# Fitting a nanobody to GrpE

The target is the protein GrpE from Pseudomonadota: MTEENRPQPDQPELTVTSESSVQETGENKARTPEQEGEAMPSLEQLLKKAELDAAEHYDAWLRAKAEGENIRKRAQMDVTNAHKYAIENFSTELLSVMDSLEAALAVENATVENFKSGMELTLKQLTATFAKFNIKQLSPQGEKFDPHLHQAMCMVESELPHNTVVQVMQKGYVLNDRVIRPALVSVSKGKES

The starting nanobody is: EVQLLESGGGEVQPGGSLRLSCAASGFIVIFSLMSWYRQAPGKQREWVSHIDVGGTTSYAESVKGRFTISRDNAKNTLYLQMSSLRAEDTAVYYCARIDAGARGMDFVWGQGTLVTVKP

A model of the two together, with the target as the first chain:
Amino acid sequence: MTEENRPQPDQPELTVTSESSVQETGENKARTPEQEGEAMPSLEQLLKKAELDAAEHYDAWLRAKAEGENIRKRAQMDVTNAHKYAIENFSTELLSVMDSLEAALAVENATVENFKSGMELTLKQLTATFAKFNIKQLSPQGEKFDPHLHQAMCMVESELPHNTVVQVMQKGYVLNDRVIRPALVSVSKGKES
Amino acid sequence: EVQLLESGGGEVQPGGSLRLSCAASGFIVIFSLMSWYRQAPGKQREWVSHIDVGGTTSYAESVKGRFTISRDNAKNTLYLQMSSLRAEDTAVYYCARIDAGARGMDFVWGQGTLVTVKP
């Protein structure tokens, strides 16, 4: 058996010490409130109460420790599951986009207009999904170049002011506050002089 | 797998013309940002021209008016028509597909085709 955390100090040495002196003994200096009525507990009674109280606290500690461990295990599992299934909701929303694309490709005798309409509808579905998951498009034509959001491919002479985005060659995307892909742009040199 | 294969390089006299081709496989050229770069001996690779998904073209100042970038959907091929060639156009010409990546531009390069303009 492992040793008890609650050493039952079966050692009566607690019981032993000067209890007898407790006939007390006149150390009256104490400003202890007098207990009325009942006989004073013996040292043996005080020890037994202390032992019972210790046992009760130990049991309570064991229950709290077990509860704490269960909470910790649950929290660890929740974190593990969150990582494992982080993309579940997004992936589920993308299934409708996949279905729309597959349906469009399966249409027999579709005209170019039919395909364009299907592609436009599917693009709207995807755009709505991105908005729902806080993914924002960057298409900064005509805006000031921002190296945190944009990546310059080349500098071109242009009527636009220096450091202005002339052309967006590939759109960028931001998830919440994190740039997933910068917008790939050409930037104005201004007019040559 | 994505591959780019340039052809059409060779030797030409000043003022001559060449047409470079870049056959692509594994992706669709007209849905991609396509570009030509060149590297002269002892120099860094430099941008020559690009054509974006919408078909908008742009050219380096040194080649503007002499070079024309184009693409052919049926052949899935990018072209660079070069005319009025000069000695300074001598270089290895590379076809590239360009995407923006999280840390910078991602390039898929061809192996290059040599253009030599000789007096």

The site on GrpE consists mostly of strands. It mixes nonpolar C154, V156, M169 and L184, plus the loop residue M153, with polar Q151, Q167 and Q170. Numbering runs sequentially along each chain and follows no antibody scheme. All structures and binding outcomes here are computed predictions, not laboratory measurements.

Each trial changes the incumbent, the best nanobody so far, and only an improvement is carried forward.

## The CDRs facing GrpE's methionines

In CDR3, M105 rests against GrpE's Q151, M153 and L184 and makes a backbone hydrogen bond to Q151, while D99 grazes the target's Q170. Would you agree that D99Q/M105S binds better than the starting design?

Disagree; it is predicted to bind worse. No reliable bound structure emerges. Serine probably cannot replace methionine's nonpolar packing, though neither change is tested alone.

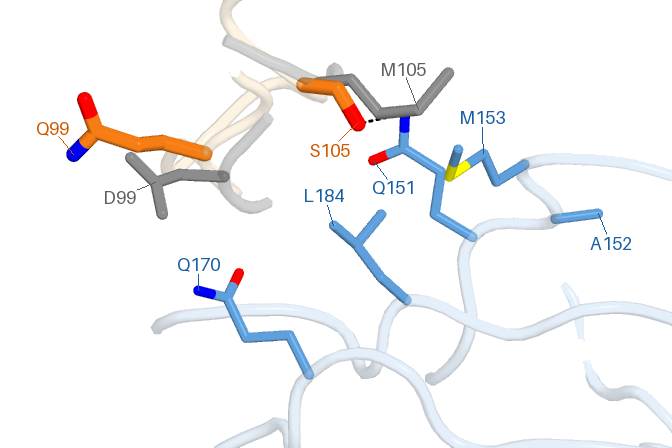
M105S and D99Q near GrpE's Q151, M153, Q170 and L184, with old side chains gray, new ones orange and target residues blue. Each close-up shows one of several predicted models, with close polar atoms joined by dashes; the discussion ignores those that don't recur across predictions.

Consider S35E/D99L, where S35 in CDR1 brushes GrpE's M153 and D99 just reaches its Q170. Does this raise, lower or preserve binding?

It lowers predicted binding sharply, leaving the nanobody's placement uncertain. A longer, charged side chain may be poorly tolerated beside that methionine.

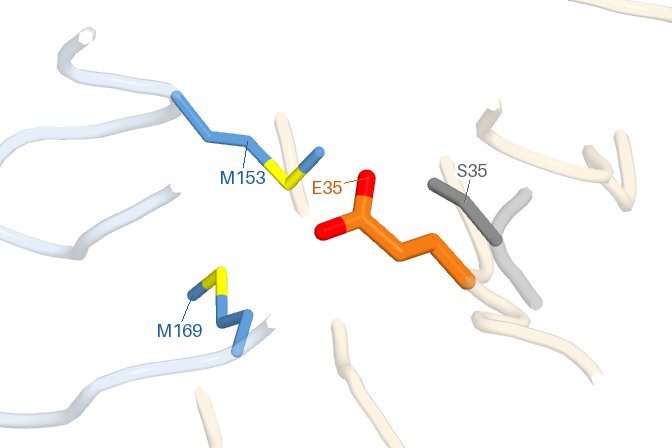
S35E beside GrpE's M153 and M169.

L33 in CDR1 and D52 in CDR2 both lie against GrpE's M169, and D52 hydrogen-bonds to its Q167. Does L33F/D52T leave binding better or worse?

Far worse, by prediction, with no dependable arrangement to inspect. The ring may crowd the methionine, or threonine may forfeit the hydrogen bond.

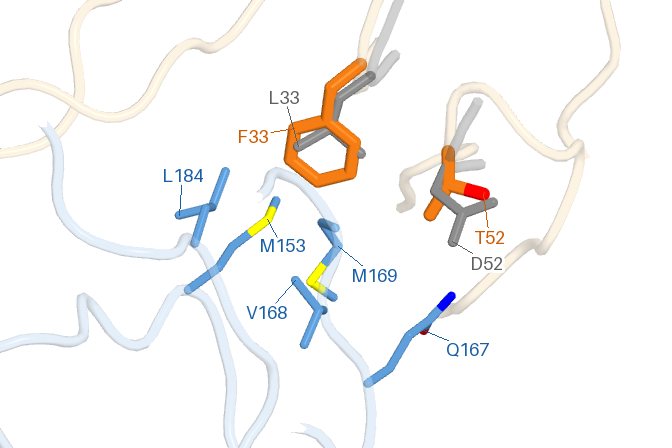
L33F and D52T with GrpE's M153, Q167, M169 and L184.

L33Q/S58F replaces the same leucine on GrpE's M169, along with a CDR2 serine that skims the target's V156. Would you agree that this variant outbinds the incumbent?

Agree; it is predicted to bind better and becomes the incumbent. Q33 hydrogen-bonds to the backbone of GrpE's M169 and contacts M169 and L184, while F58 covers the target's C154, V156 and M169. The nanobody's A100 also reaches GrpE's P182, and G101 gains a backbone hydrogen bond to its Q151, although H50 loses its bond to the target's Q167. Both the new polar anchor and the ring over a nonpolar patch plausibly help.

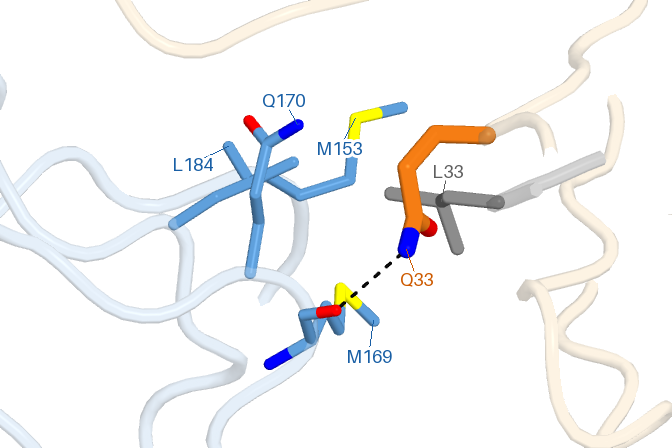
L33Q among GrpE's M153, M169, Q170 and L184.

Consider I30A/D52N. I30 in CDR1 has no lasting target contact, and D52 still hydrogen-bonds to GrpE's Q167. Does binding rise, fall or hold?

It rises in the prediction, and both changes are kept. N52 hydrogen-bonds to the backbone of GrpE's M169. In the framework, Y37 gains a bond to the target's M153 backbone and W47 meets its M169. Q33 gives up its bond and packing with M169 and touches GrpE's Q170, while F58 leaves the target's C154. Asparagine can donate a hydrogen bond where aspartate cannot, which may suit exposed backbone, but I30A could also contribute.

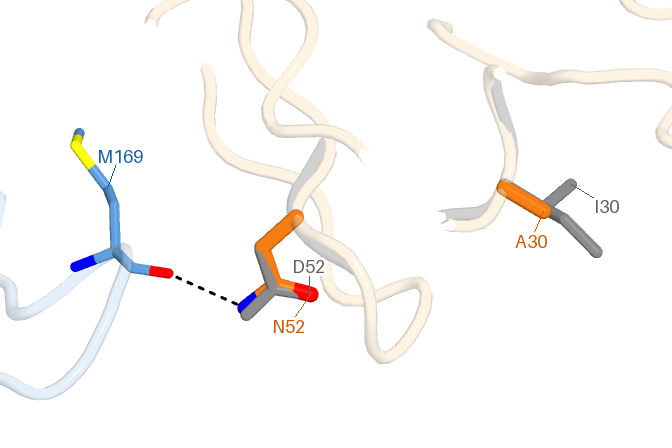
D52N and I30A with GrpE's M169, the old nanobody overlaid on the new pose.

## Around GrpE's Q151 and the M169 backbone

S35 lightly touches GrpE's M153, and G104 in CDR3 makes a backbone hydrogen bond to its Q151. Would you agree that S35D/G104R is a better binder than the incumbent?

Disagree; modelled binding is far worse, and no trustworthy complex results. Charge beside the methionine may be costly, and arginine may disturb a loop shape that glycine permits.

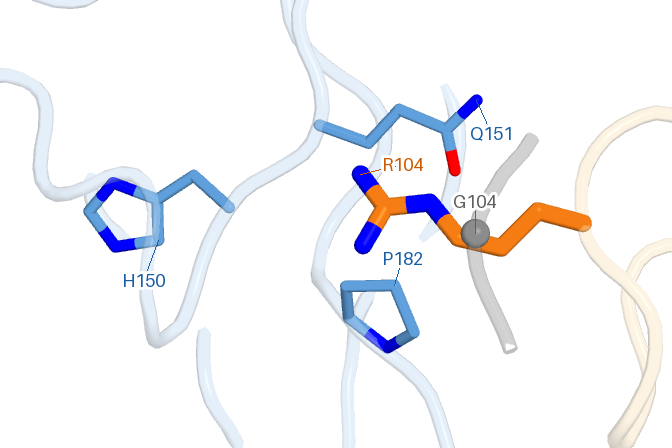
G104R near GrpE's H150, Q151 and P182.

Consider Q33V/M105L. Q33 leans on GrpE's Q170 and L184, and M105 on its Q151, A152 and M153. Is binding raised, lowered or preserved?

Predicted binding is greatly lowered, and the new contacts cannot be read reliably. Both replacements are shorter and branch earlier, so they may fit poorly despite being nonpolar.

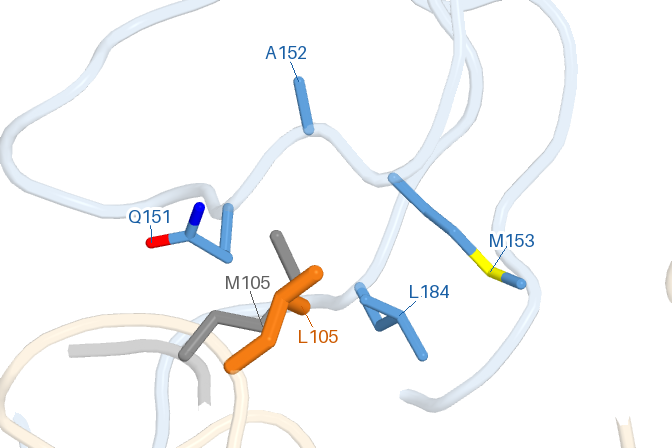
M105L with GrpE's Q151, A152, M153 and L184.

N52 hydrogen-bonds to GrpE's M169 backbone, and G104 has its backbone bond to the target's Q151. Does N52V/G104E leave binding better or worse?

Worse, as computed. V52 sits against GrpE's Q167 and M169 without the hydrogen bond, and E104 only grazes its Q151. The nanobody loses Y37's bond and some packing by W47 and I98, and its E61 approaches the like-charged E157 of GrpE. New bonds from Q33 and D99, to the target's M169 backbone and Q170 respectively, apparently do not compensate.

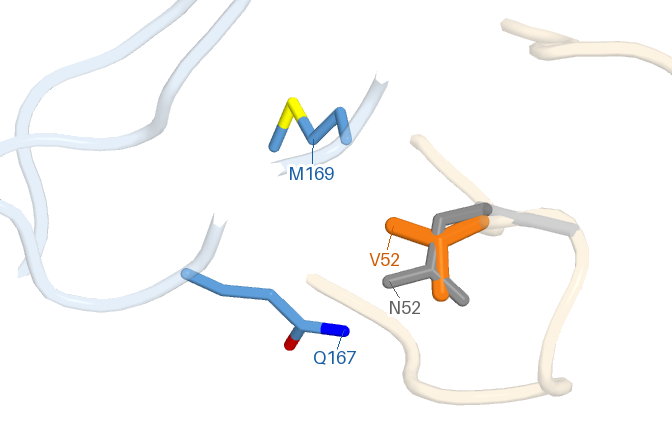
N52V beside GrpE's Q167 and M169, the old nanobody overlaid on the new pose.

## The nonpolar patch at GrpE's M153 and M169

Q33 contacts GrpE's Q170 and L184, while H50 in CDR2 lies across its M153 and M169. Would you agree that Q33H/H50A improves on the incumbent?

Disagree; it is expected to bind far worse, and its position on GrpE is unresolved. Alanine may leave a hollow over the methionines that a histidine at 33 cannot fill.

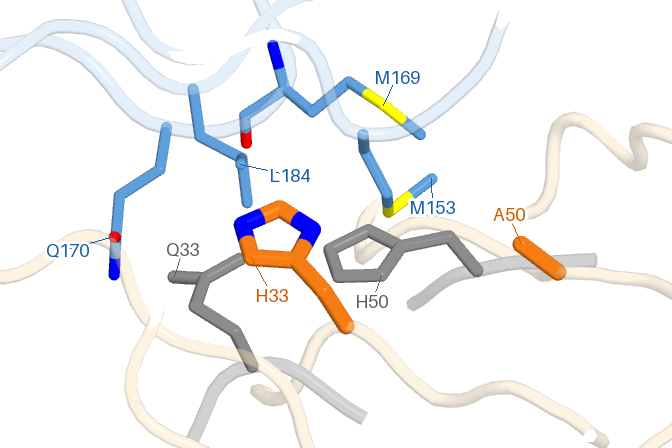
Q33H and H50A with GrpE's M153, M169, Q170 and L184.

Consider S35F/G101A. S35 is in slight contact with GrpE's M153, and G101 in CDR3 makes a backbone hydrogen bond to its Q151. Does binding rise, fall or hold?

It falls steeply in the prediction, which offers no convincing complex. There may be no room for a ring at 35, or alanine may strain the loop.

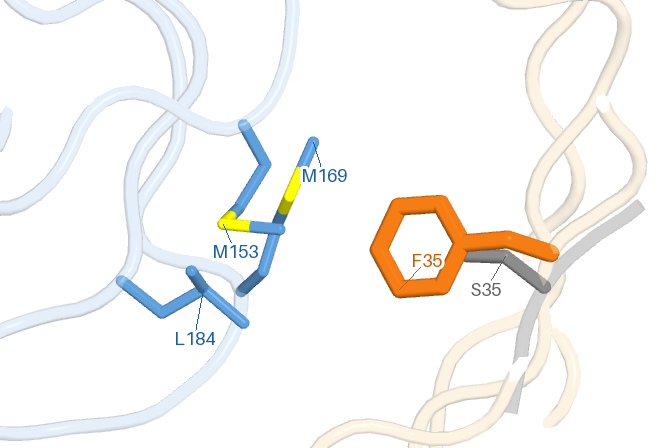
S35F near GrpE's M153, M169 and L184.

Q33 rests on GrpE's Q170 and L184, and F58 on its Q167 and M169. Does Q33V/F58T leave binding better or worse?

Worse, according to the model. V33 contacts GrpE's M153 and M169, but T58 only skims its V156 and Q167. W47 loses both methionines, Y37 loses its bond, and E61 nears the target's E157. N52 gains packing on GrpE's M169 and D99 a bond to its Q170, yet the loss of aromatic coverage seems to matter more.

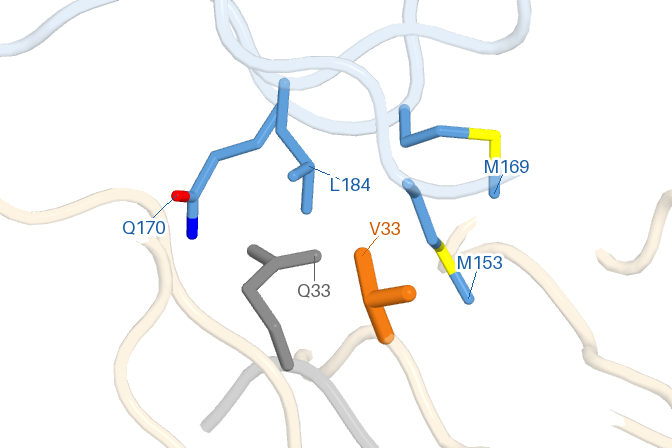
Q33V among GrpE's M153, M169, Q170 and L184.

## The CDR loops, from rim to center

Neither I28 in CDR1 nor D99 in CDR3 keeps steady contact with GrpE in the incumbent. Does I28T/D99T make the nanobody bind better or worse?

Better, by prediction, so this variant becomes the incumbent. Neither threonine settles against the target, and G104 loses its backbone bond to GrpE's Q151. The contacts do not explain the gain.

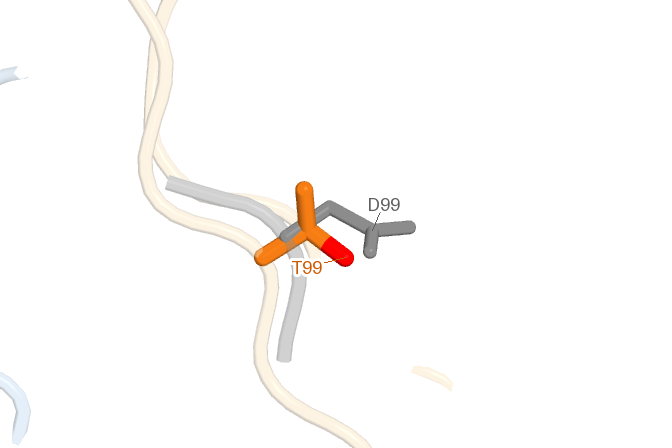
D99T, with no GrpE residue close enough to be drawn.

Q33 still touches GrpE's Q170 and L184, and M105 spans its Q151, A152, M153 and L184. Would you agree that Q33I/M105L binds better than the incumbent?

Disagree; predicted binding is far worse, with no credible placement. This echoes Q33V/M105L and suggests that long, flexible side chains fit these spots, without showing which change costs more.

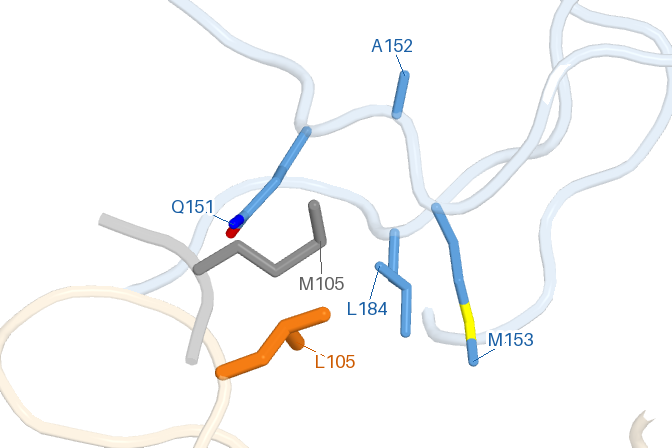
M105L beside GrpE's Q151, A152, M153 and L184.

Consider T28L/F58S. T28 has no persistent target contact, while F58 covers GrpE's Q167 and M169. Does this raise, lower or preserve binding?

It lowers computed binding greatly, and the bound arrangement is uncertain. As with F58T, removing the ring is a likely cause, though T28L may share responsibility.

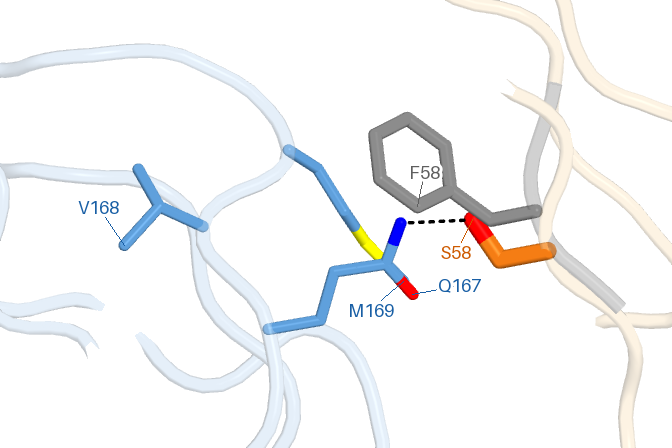
F58S near GrpE's Q167, V168 and M169.

S35 brushes GrpE's M153, and G104 now only grazes its Q151. Does S35G/G104K leave binding better or worse?

Worse, in the prediction. G35 has no stable target contact, K104 merely brushes GrpE's Q151, and Y37 loses its bond to the target's M153 backbone. Glycine may loosen the strand carrying Y37, while lysine adds little contact.

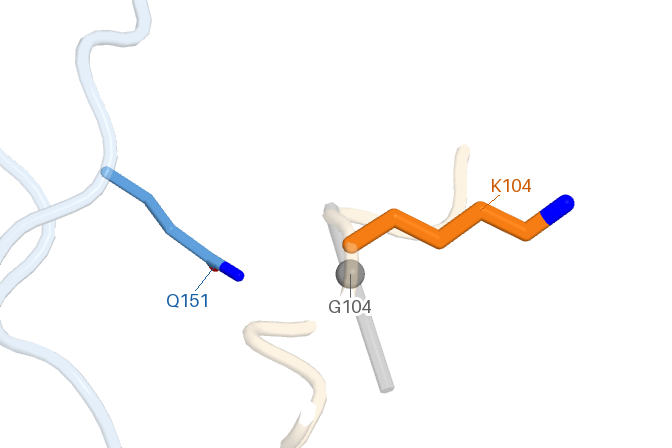
G104K beside GrpE's Q151.

## The whole interface

The best design carries I28T/I30A/L33Q/D52N/S58F/D99T. It is predicted to bind far better than the start, with moderate confidence in the modelled interface.

Its sequence is: EVQLLESGGGEVQPGGSLRLSCAASGFTVAFSQMSWYRQAPGKQREWVSHINVGGTTFYAESVKGRFTISRDNAKNTLYLQMSSLRAEDTAVYYCARITAGARGMDFVWGQGTLVTVKP

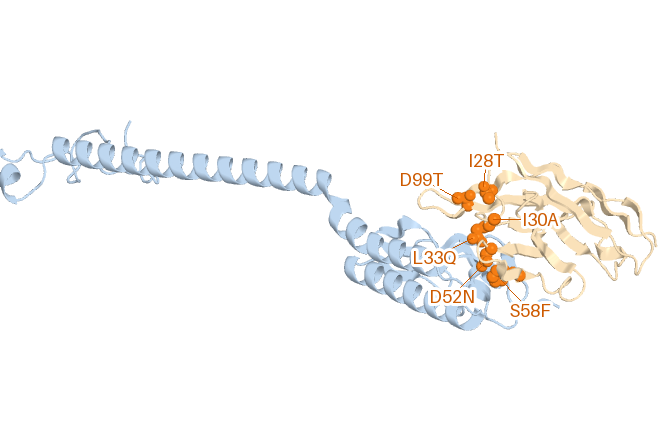
The final complex, with GrpE pale blue, the nanobody pale orange and side chains that differ from the start as orange spheres.

The predictions favor broad coverage of GrpE's M153, M169 and L184: rings at the nanobody's W47, H50 and F58, and nonpolar side chains at I98, A100 and M105. Around these they favor neutral amides, with Q33 against the target's Q170 and L184 and N52 bonded to its M169 backbone. Y37 adds a hydrogen bond to GrpE's M153 backbone, and G101 a backbone bond to its Q151.

They disfavor charge or bulk at nanobody position 35, where serine fares best, as well as small side chains at 50 or 58, rings or early branching at 33, early branching at 52, charge at 104, and serine or leucine at 105. Because every change comes paired with another, each preference remains an inference.